# Substitutions in an antibody Fv against ferredoxin:thioredoxin reductase

The target is bacterial ferredoxin:thioredoxin reductase: MTPEQLLDCLAKSAATKGYYLHADREHCLGTAESLLANKERYGYMCCPCRLACADKQQDSDIICPCVYRDDDIAEYGACFCSFYVSGEHKDDPDFFPDVEERRDPSRGL

The starting binder, with VH and VL each numbered sequentially: VH: QVQLQESGPGLVKPSQTLSLTCSFSGFRSFARPHGWGWIRQPSGKGLEWLAHIFFSRLTLYNPSLKSRLTISKDTSKNQVSLKITSVTAADTAVYFCARMLIAYMHLHSWGQGTLVTVSS VL: DIQMTQSTSSLSASVGDRVTITCRASQSIGRDLNWYQQKPGKAVKLLIYWADKLESGVPSRFSGSGSGTDYTLTISSLQQEDFATYFCQQSAELHPTFGQGTKLEIK

The predicted pose of the binder on its target:
Amino acid sequence: MTPEQLLDCLAKSAATKGYYLHADREHCLGTAESLLANKERYGYMCCPCRLACADKQQDSDIICPCVYRDDDIAEYGACFCSFYVSGEHKDDPDFFPDVEERRDPSRGL
Amino acid sequence: QVQLQESGPGLVKPSQTLSLTCSFSGFRSFARPHGWGWIRQPSGKGLEWLAHIFFSRLTLYNPSLKSRLTISKDTSKNQVSLKITSVTAADTAVYFCARMLIAYMHLHSWGQGTLVTVSS
Amino acid sequence: DIQMTQSTSSLSASVGDRVTITCRASQSIGRDLNWYQQKPGKAVKLLIYWADKLESGVPSRFSGSGSGTDYTLTISSLQQEDFATYFCQQSAELHPTFGQGTKLEIK
């Protein structure tokens, strides 16, 4: 699977929830490459902005799309990696809000 | 291409605090999930990792130096800083900053390094 | 900490030679092994990551191999610009450690 093919799949999935991929194409391709690298390294598409603990069940909350995406988009307009955005920001390639970590620190590493 | 440049004092007296700044630029600086690291090399010796700060602001320190190190990031200035307290002659080295890509945890881009000498 | 050992500290070779540089980890690190090139006064340059992936812009004469504890960097036909110090680095732990380096000198 190429990064472009992954982006197409994720864009279609995000659209069912009214979300969009970030307008910066290079950022999206880089994030997709990082997801594919995590799949190669760990066997699952762990959030590339977080450190995988190499246990799929312990990392289940941060398999992309992570369980925090809806709340992050509602509060900040973007997910933690700024990979998914709300419709308000779908055409803004410079939209990189400071999304605070919502994940319980007792999880993972 | 990401470009990194270290800035430091050149000469620091023993017991003082060494402060280093890494300035970075480039259109692709945000294209991949990443972290920033500081690595040092005493003259004629190997590389010693000091600290990382990740995109998430998570920080990690070399355990042998941890009590003396502070790494921080100023996103608005495109800068990462390192402080080392209570320096001695053993802290004399070339100091490098580097950008780590999280995907394979490799140090993708490095600065040219800045020499810091600790001497009376 | 995972210790990285480069048993050869210095190696002499001629332009056109095939050169191998070795690196050993104190415990298994799988494929979490990277290679760097260092020249005095210049930024350190990534060559190889994930044991055998060639970084973009690095000449194809460079290659990496190995897994587990034993790794090699190979330069298939040495060029004048390849005289430098080469370091391995493990990324299996969050605390990276480096080999002590192998200096490649002109014969």

All structures, and all verdicts on whether binding rises, falls or holds, are computed rather than measured.

## VH S56W + VH A103N + VL L94D

How does this trio rate as a change to binding? Very harmful, the prediction says, so the starting design stays as the reference, the best so far. VH W56 and VH N103 reach more of the target, but VL D94 gives up leucine's packing on target L51 and L109. A carboxylate probably suits that greasy patch poorly, though its effect is not isolated.

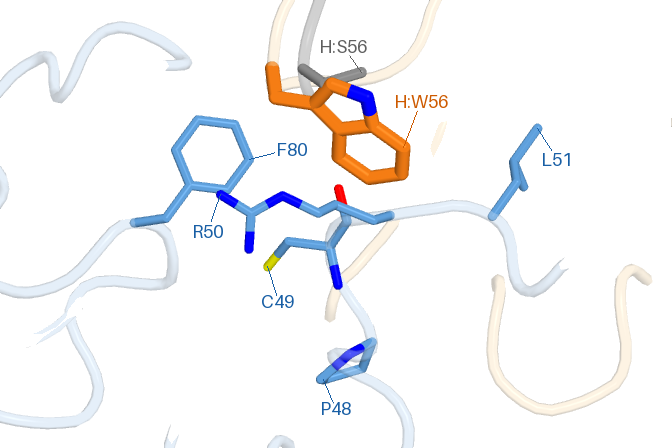
VH S56W near target C49, R50 and F80, with the old side chain gray, the new one orange and target residues blue. These views use one predicted model apiece and draw its polar contacts as dashes; the text follows the consensus of the predictions, so the two can differ.

## VH S56M

How does VH S56M alter the interaction? It leaves predicted binding about the same and is not kept. Methionine retains serine's contact with target F80 and adds R50, so extra contact need not bring a benefit.

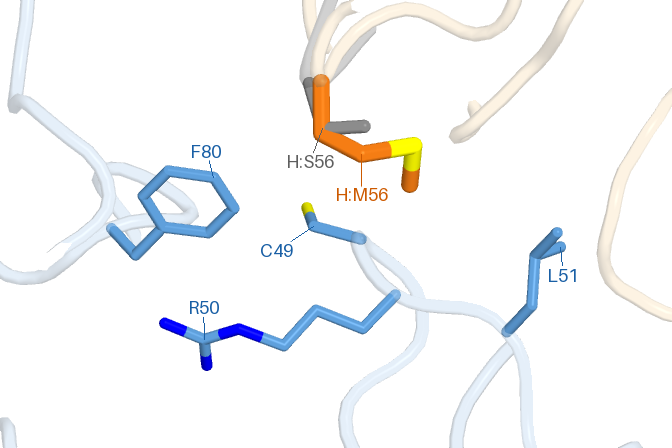
VH S56M beside target R50 and F80.

## VH A31N + VH R32K + VH F55G

If I introduce these three, does binding go down? No, it is predicted to rise, and this candidate becomes the reference. VH R32 rested on target G30; lysine instead lies against C49 and F80 and hydrogen-bonds to the F80 and V99 backbones. VH G55 surrenders phenylalanine's contact with target C49, and VH N31 has no lasting partner. Removing the ring may make room for lysine, but the credit belongs to the set.

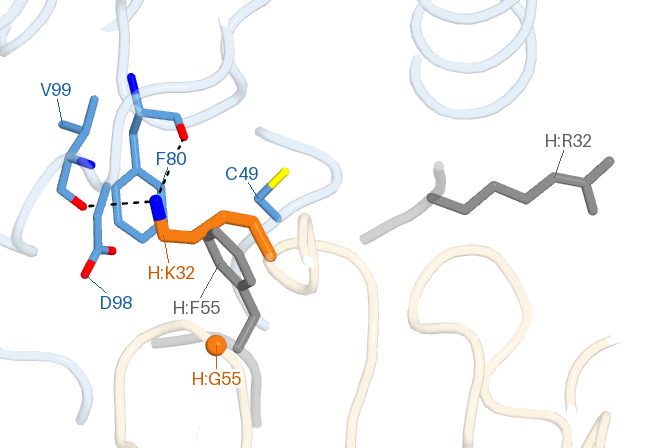
VH R32K + VH F55G near target C49, F80 and V99, with the old binder laid onto the new pose.

## VH R28L + VH F30L

Say we put in both leucines: gain, loss or no real change? A predicted loss. VH R28's salt bridge to target D24 disappears, as does VH F30's packing on target H27, C81 and F96. Neither leucine finds a steady partner and the binder shifts, suggesting that hydrophobicity alone is insufficient here.

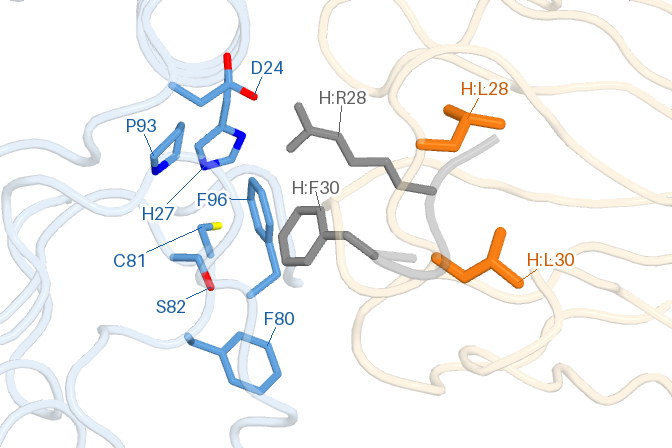
VH R28L + VH F30L near target D24, H27, C81 and F96.

## VH K32L

Does VH K32L improve recognition of the target? No, modelled recognition worsens sharply. Leucine settles against target H27, C81 and F96, away from lysine's site at C49 and F80. Its side chain cannot donate hydrogen bonds, and it appears to displace VH F30 too.

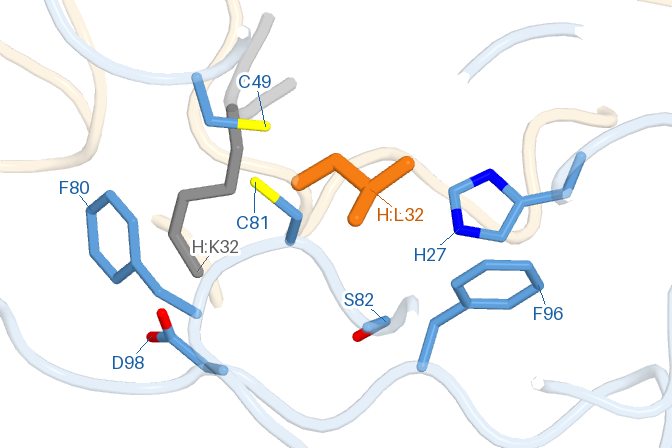
VH K32L among target H27, C49, F80 and F96.

## VH K32Q + VH Y104D + VL W50R

How does this combination rate for binding? Harmful, by prediction. VH Q32 still touches target F80 but lacks lysine's backbone hydrogen bonds. VH D104 and VL R50 trade aromatic packing for salt bridges to target R41 and E40 respectively, while VL R50 also sits near the like-charged R41. The new charge pairs apparently fail to cover the losses.

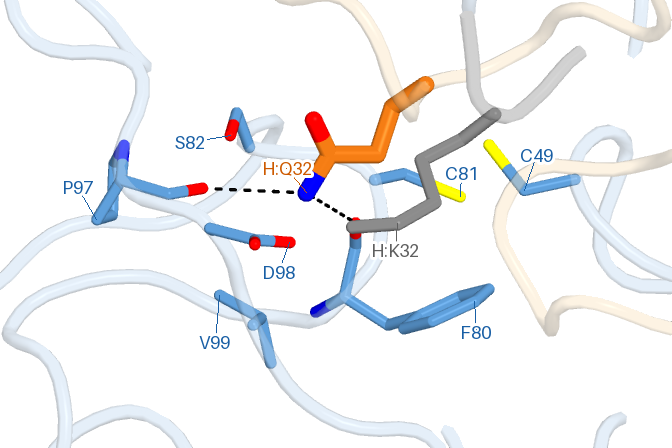
VH K32Q near target C49, F80 and V99.

## VH R28S + VH R57G

What does replacing these arginines do to the interaction? Computed binding hardly moves, and the reference stands. VH S28 loses the salt bridge to target D24, while VH position 57 has no stable contact before or after. That bridge therefore looks dispensable.

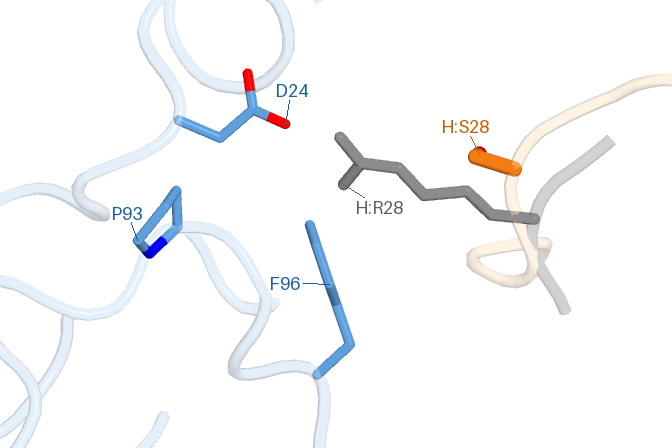
VH R28S near target D24, P93 and F96.

## VL S91H

So if I introduce VL S91H, does binding drop? No, it is expected to rise, and histidine joins the reference. Serine only grazed target R41, whereas histidine hydrogen-bonds to it through both backbone and side chain. A neutral imidazole can accept a hydrogen bond from arginine, which plausibly explains the gain. Elsewhere, VH K32 adds a salt bridge to target D98, while VH A103 and VH Y104 let go of R41.

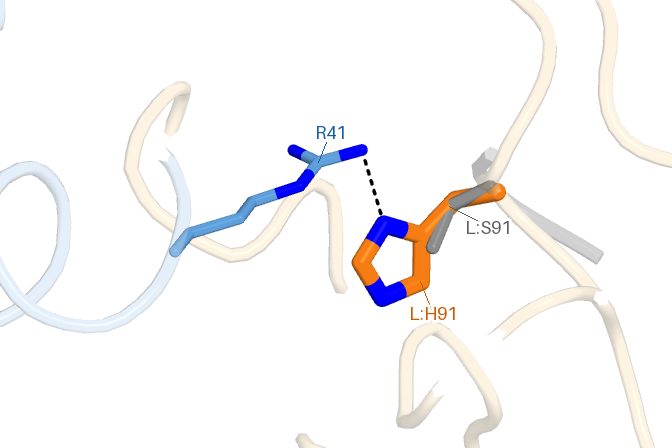
VL S91H beside target R41.

## VH I102F

Say we build in VH I102F: does binding gain, lose or hold? A large loss is predicted. Phenylalanine keeps isoleucine's contacts with target C49 and L51 and adds R50, but the binder moves, separating VH F54 from target L51 and VH K32 from target D98. The ring may be the wrong shape for this spot.

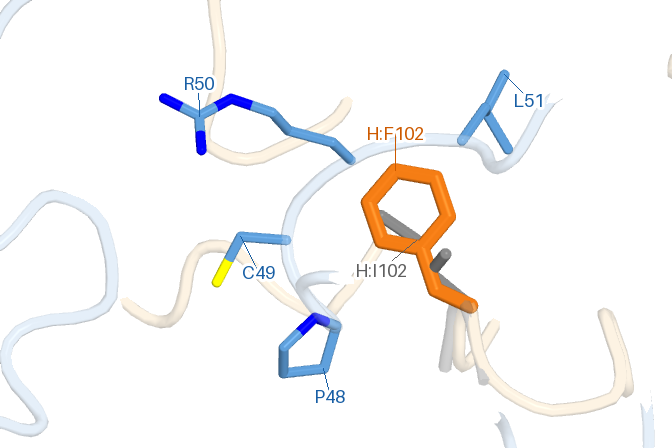
VH I102F against target C49, R50 and L51.

## VH F54Q

Does VH F54Q confer better recognition? No, predicted recognition is far poorer. Phenylalanine covered target L51; glutamine touches C49 instead, and the binder repositions, costing VH F30 much of its packing. A polar amide is probably a weak replacement for a ring against leucine.

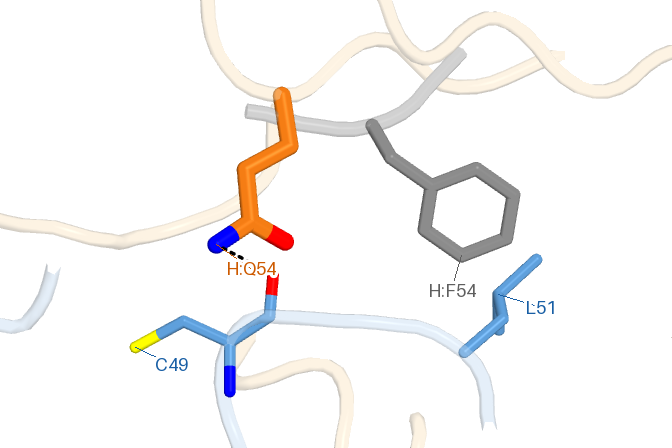
VH F54Q beside target C49 and L51.

## VH K32W + VH S56L

How does this pair rate for binding? Severely harmful, as modelled. VH W32 rests on target H27, abandoning lysine's packing, its D98 salt bridge and its V99 hydrogen bond, and the pose changes. VH position 56 only skims the target either way, so losing lysine is the likelier cause.

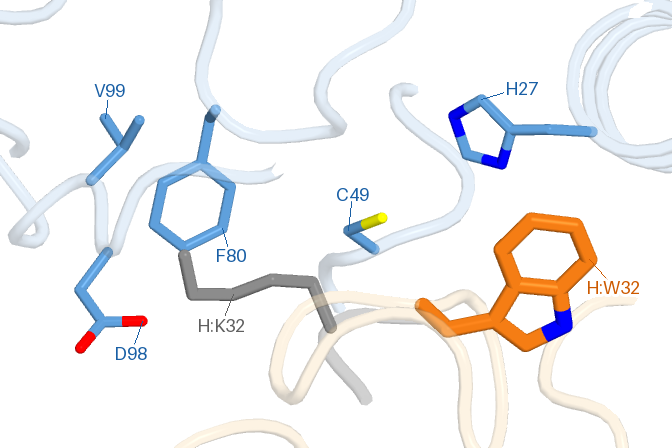
VH K32W near target H27, D98 and V99.

## VH F30K

How does VH F30K affect the interaction? It greatly diminishes predicted binding. Of the ring's target partners H27, C81, S82 and F96, lysine retains only F96, and VH K32 loses its salt bridge. A flexible, charged chain seems unable to replace a broad aromatic face.

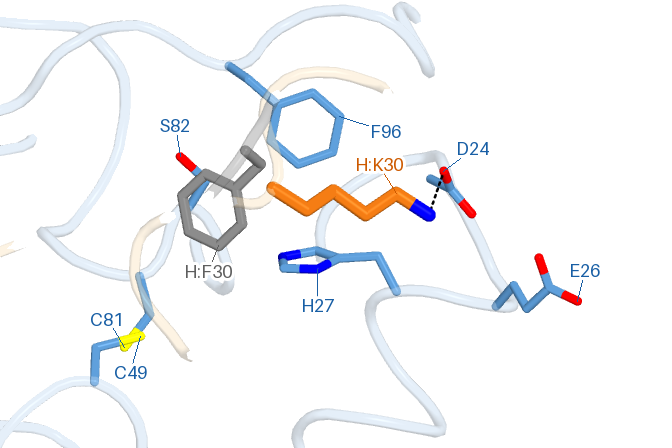
VH F30K among target H27, C81, S82 and F96.

## VH K32I + VL W50H + VL L94W

If I make these substitutions, does binding fall? Yes, it is predicted to fall steeply. VH I32 forfeits lysine's polar bonds and merely brushes the target. VL H50 scarcely reaches target E40 and R41, where the larger tryptophan lay, while VL W94 preserves contact with target L109. Either loss could contribute.

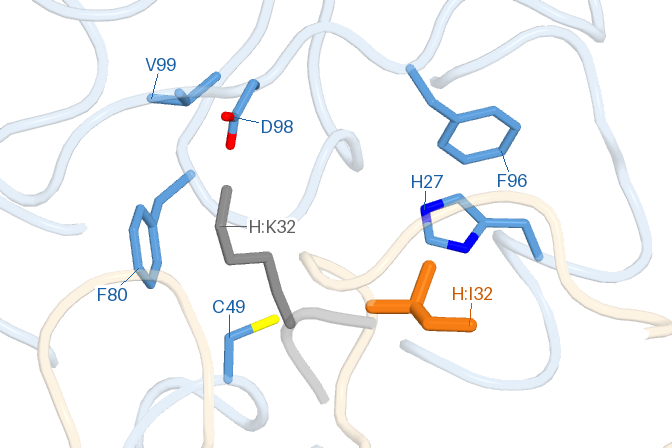
VH K32I near target H27, C49 and D98.

## VH F30Y

Suppose we swap in VH F30Y: gain, loss or neither? A computed loss. Tyrosine stays against target H27, C81 and F96, drops S82 and hydrogen-bonds to the C81 backbone. These contacts do not readily explain the decline.

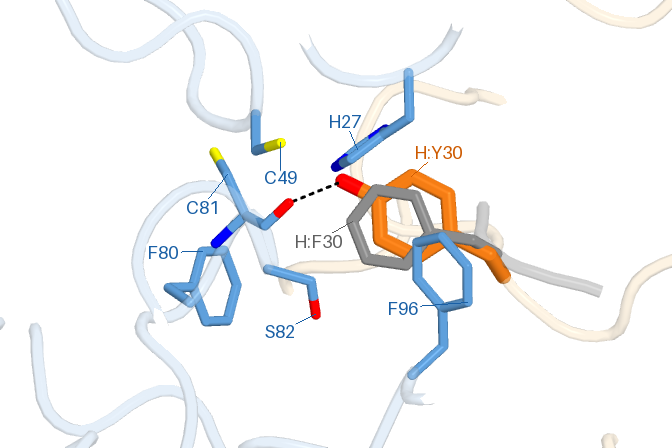
VH F30Y beside target H27, C81 and F96.

## VH S56G + VH I102L + VL L94D

Does this candidate recognize the target better? No, it is predicted to do far worse. VL D94 again loses target L109, and VH position 56 stays marginal. VH L102 adds target R50 as phenylalanine did, and once more VH F54 leaves target L51 and VH K32 leaves D98. Isoleucine's branching may matter, though the aspartate is also suspect.

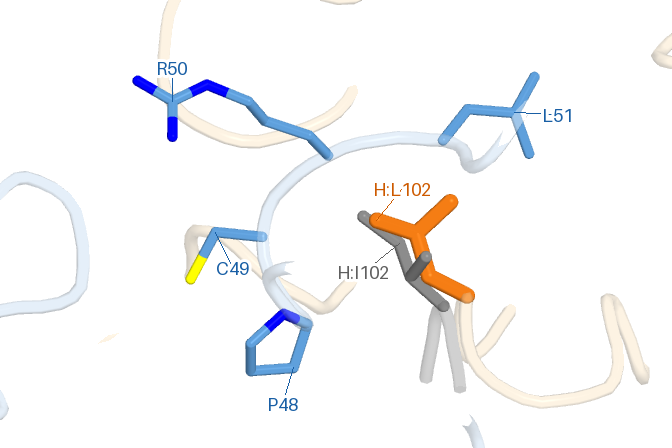
VH I102L against target C49, R50 and L51.

## VH R28K + VH F30I

How do these two rate for binding? Harmful, according to the prediction. VH K28 keeps the charge but not the bridge to target D24, and VH I30 holds none of the ring's contacts. Since losing that bridge was tolerated earlier, the missing ring probably matters more.

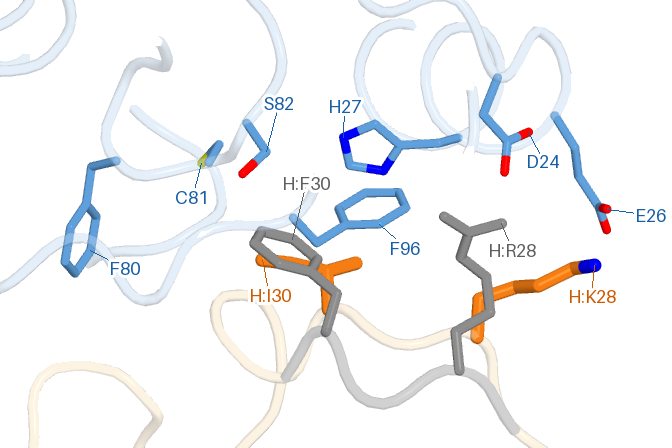
VH R28K + VH F30I near target D24, H27 and F96.

## VH P33L + VH G35A

How does this pair alter the interaction? The modelled interaction is enhanced, and both substitutions enter the reference. Proline touched target C49; leucine also reaches T31 and P48, plausibly filling the site better. VH A35 makes no steady contact, though it could influence the loop. VH F30 loses target H27, C81 and S82, so its value may depend on its neighbors.

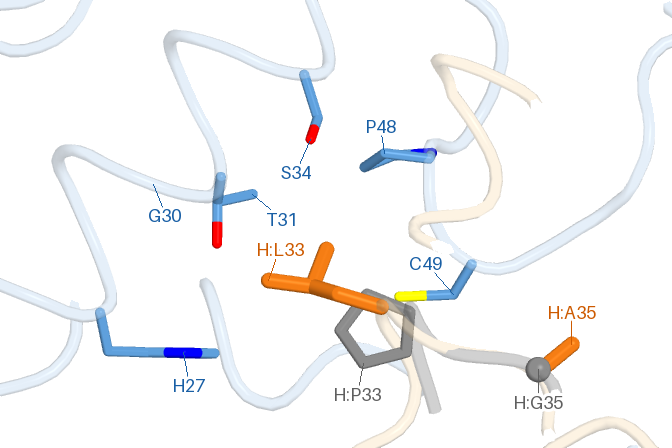
VH P33L + VH G35A near target T31, P48 and C49.

## What does this target want from a binder?

The best design overall carries VH A31N + VH R32K + VH P33L + VH G35A + VH F55G + VL S91H: VH: QVQLQESGPGLVKPSQTLSLTCSFSGFRSFNKLHAWGWIRQPSGKGLEWLAHIFGSRLTLYNPSLKSRLTISKDTSKNQVSLKITSVTAADTAVYFCARMLIAYMHLHSWGQGTLVTVSS VL: DIQMTQSTSSLSASVGDRVTITCRASQSIGRDLNWYQQKPGKAVKLLIYWADKLESGVPSRFSGSGSGTDYTLTISSLQQEDFATYFCQQHAELHPTFGQGTKLEIK

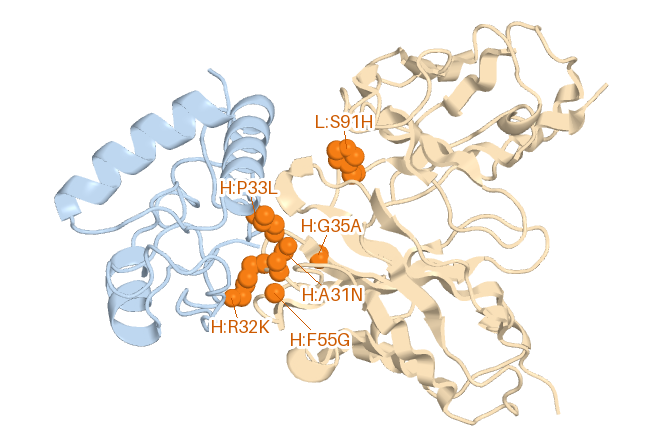
The whole final complex, with the target pale blue, the binder pale orange and side chains that differ from the start as orange spheres.

This design is predicted to bind far better than the start, with a confidently modelled interface.

The predictions favor lysine at VH 32, whose hydrocarbon stem lies on target C49 and F80 while its amine reaches D98 and backbone carbonyls. Around target P48, C49 and L51, they favor fitted hydrophobic side chains: VH L33 (tested only with VH A35), VH F54 and VH I102. VL L94 covers target L109. At target E40 and R41, the favored design combines salt bridges from VL K53 and VL D32, aromatic packing from VL W50 and hydrogen bonds from VL H91.

VH 28, 56 and 57 appear more tolerant. The predictions argue against replacing VH K32, making VH 54 or VL 94 polar, reshaping VH I102, or exchanging VH F30, at least while VH 33 is proline. They do not favor adding contacts at the expense of these anchors.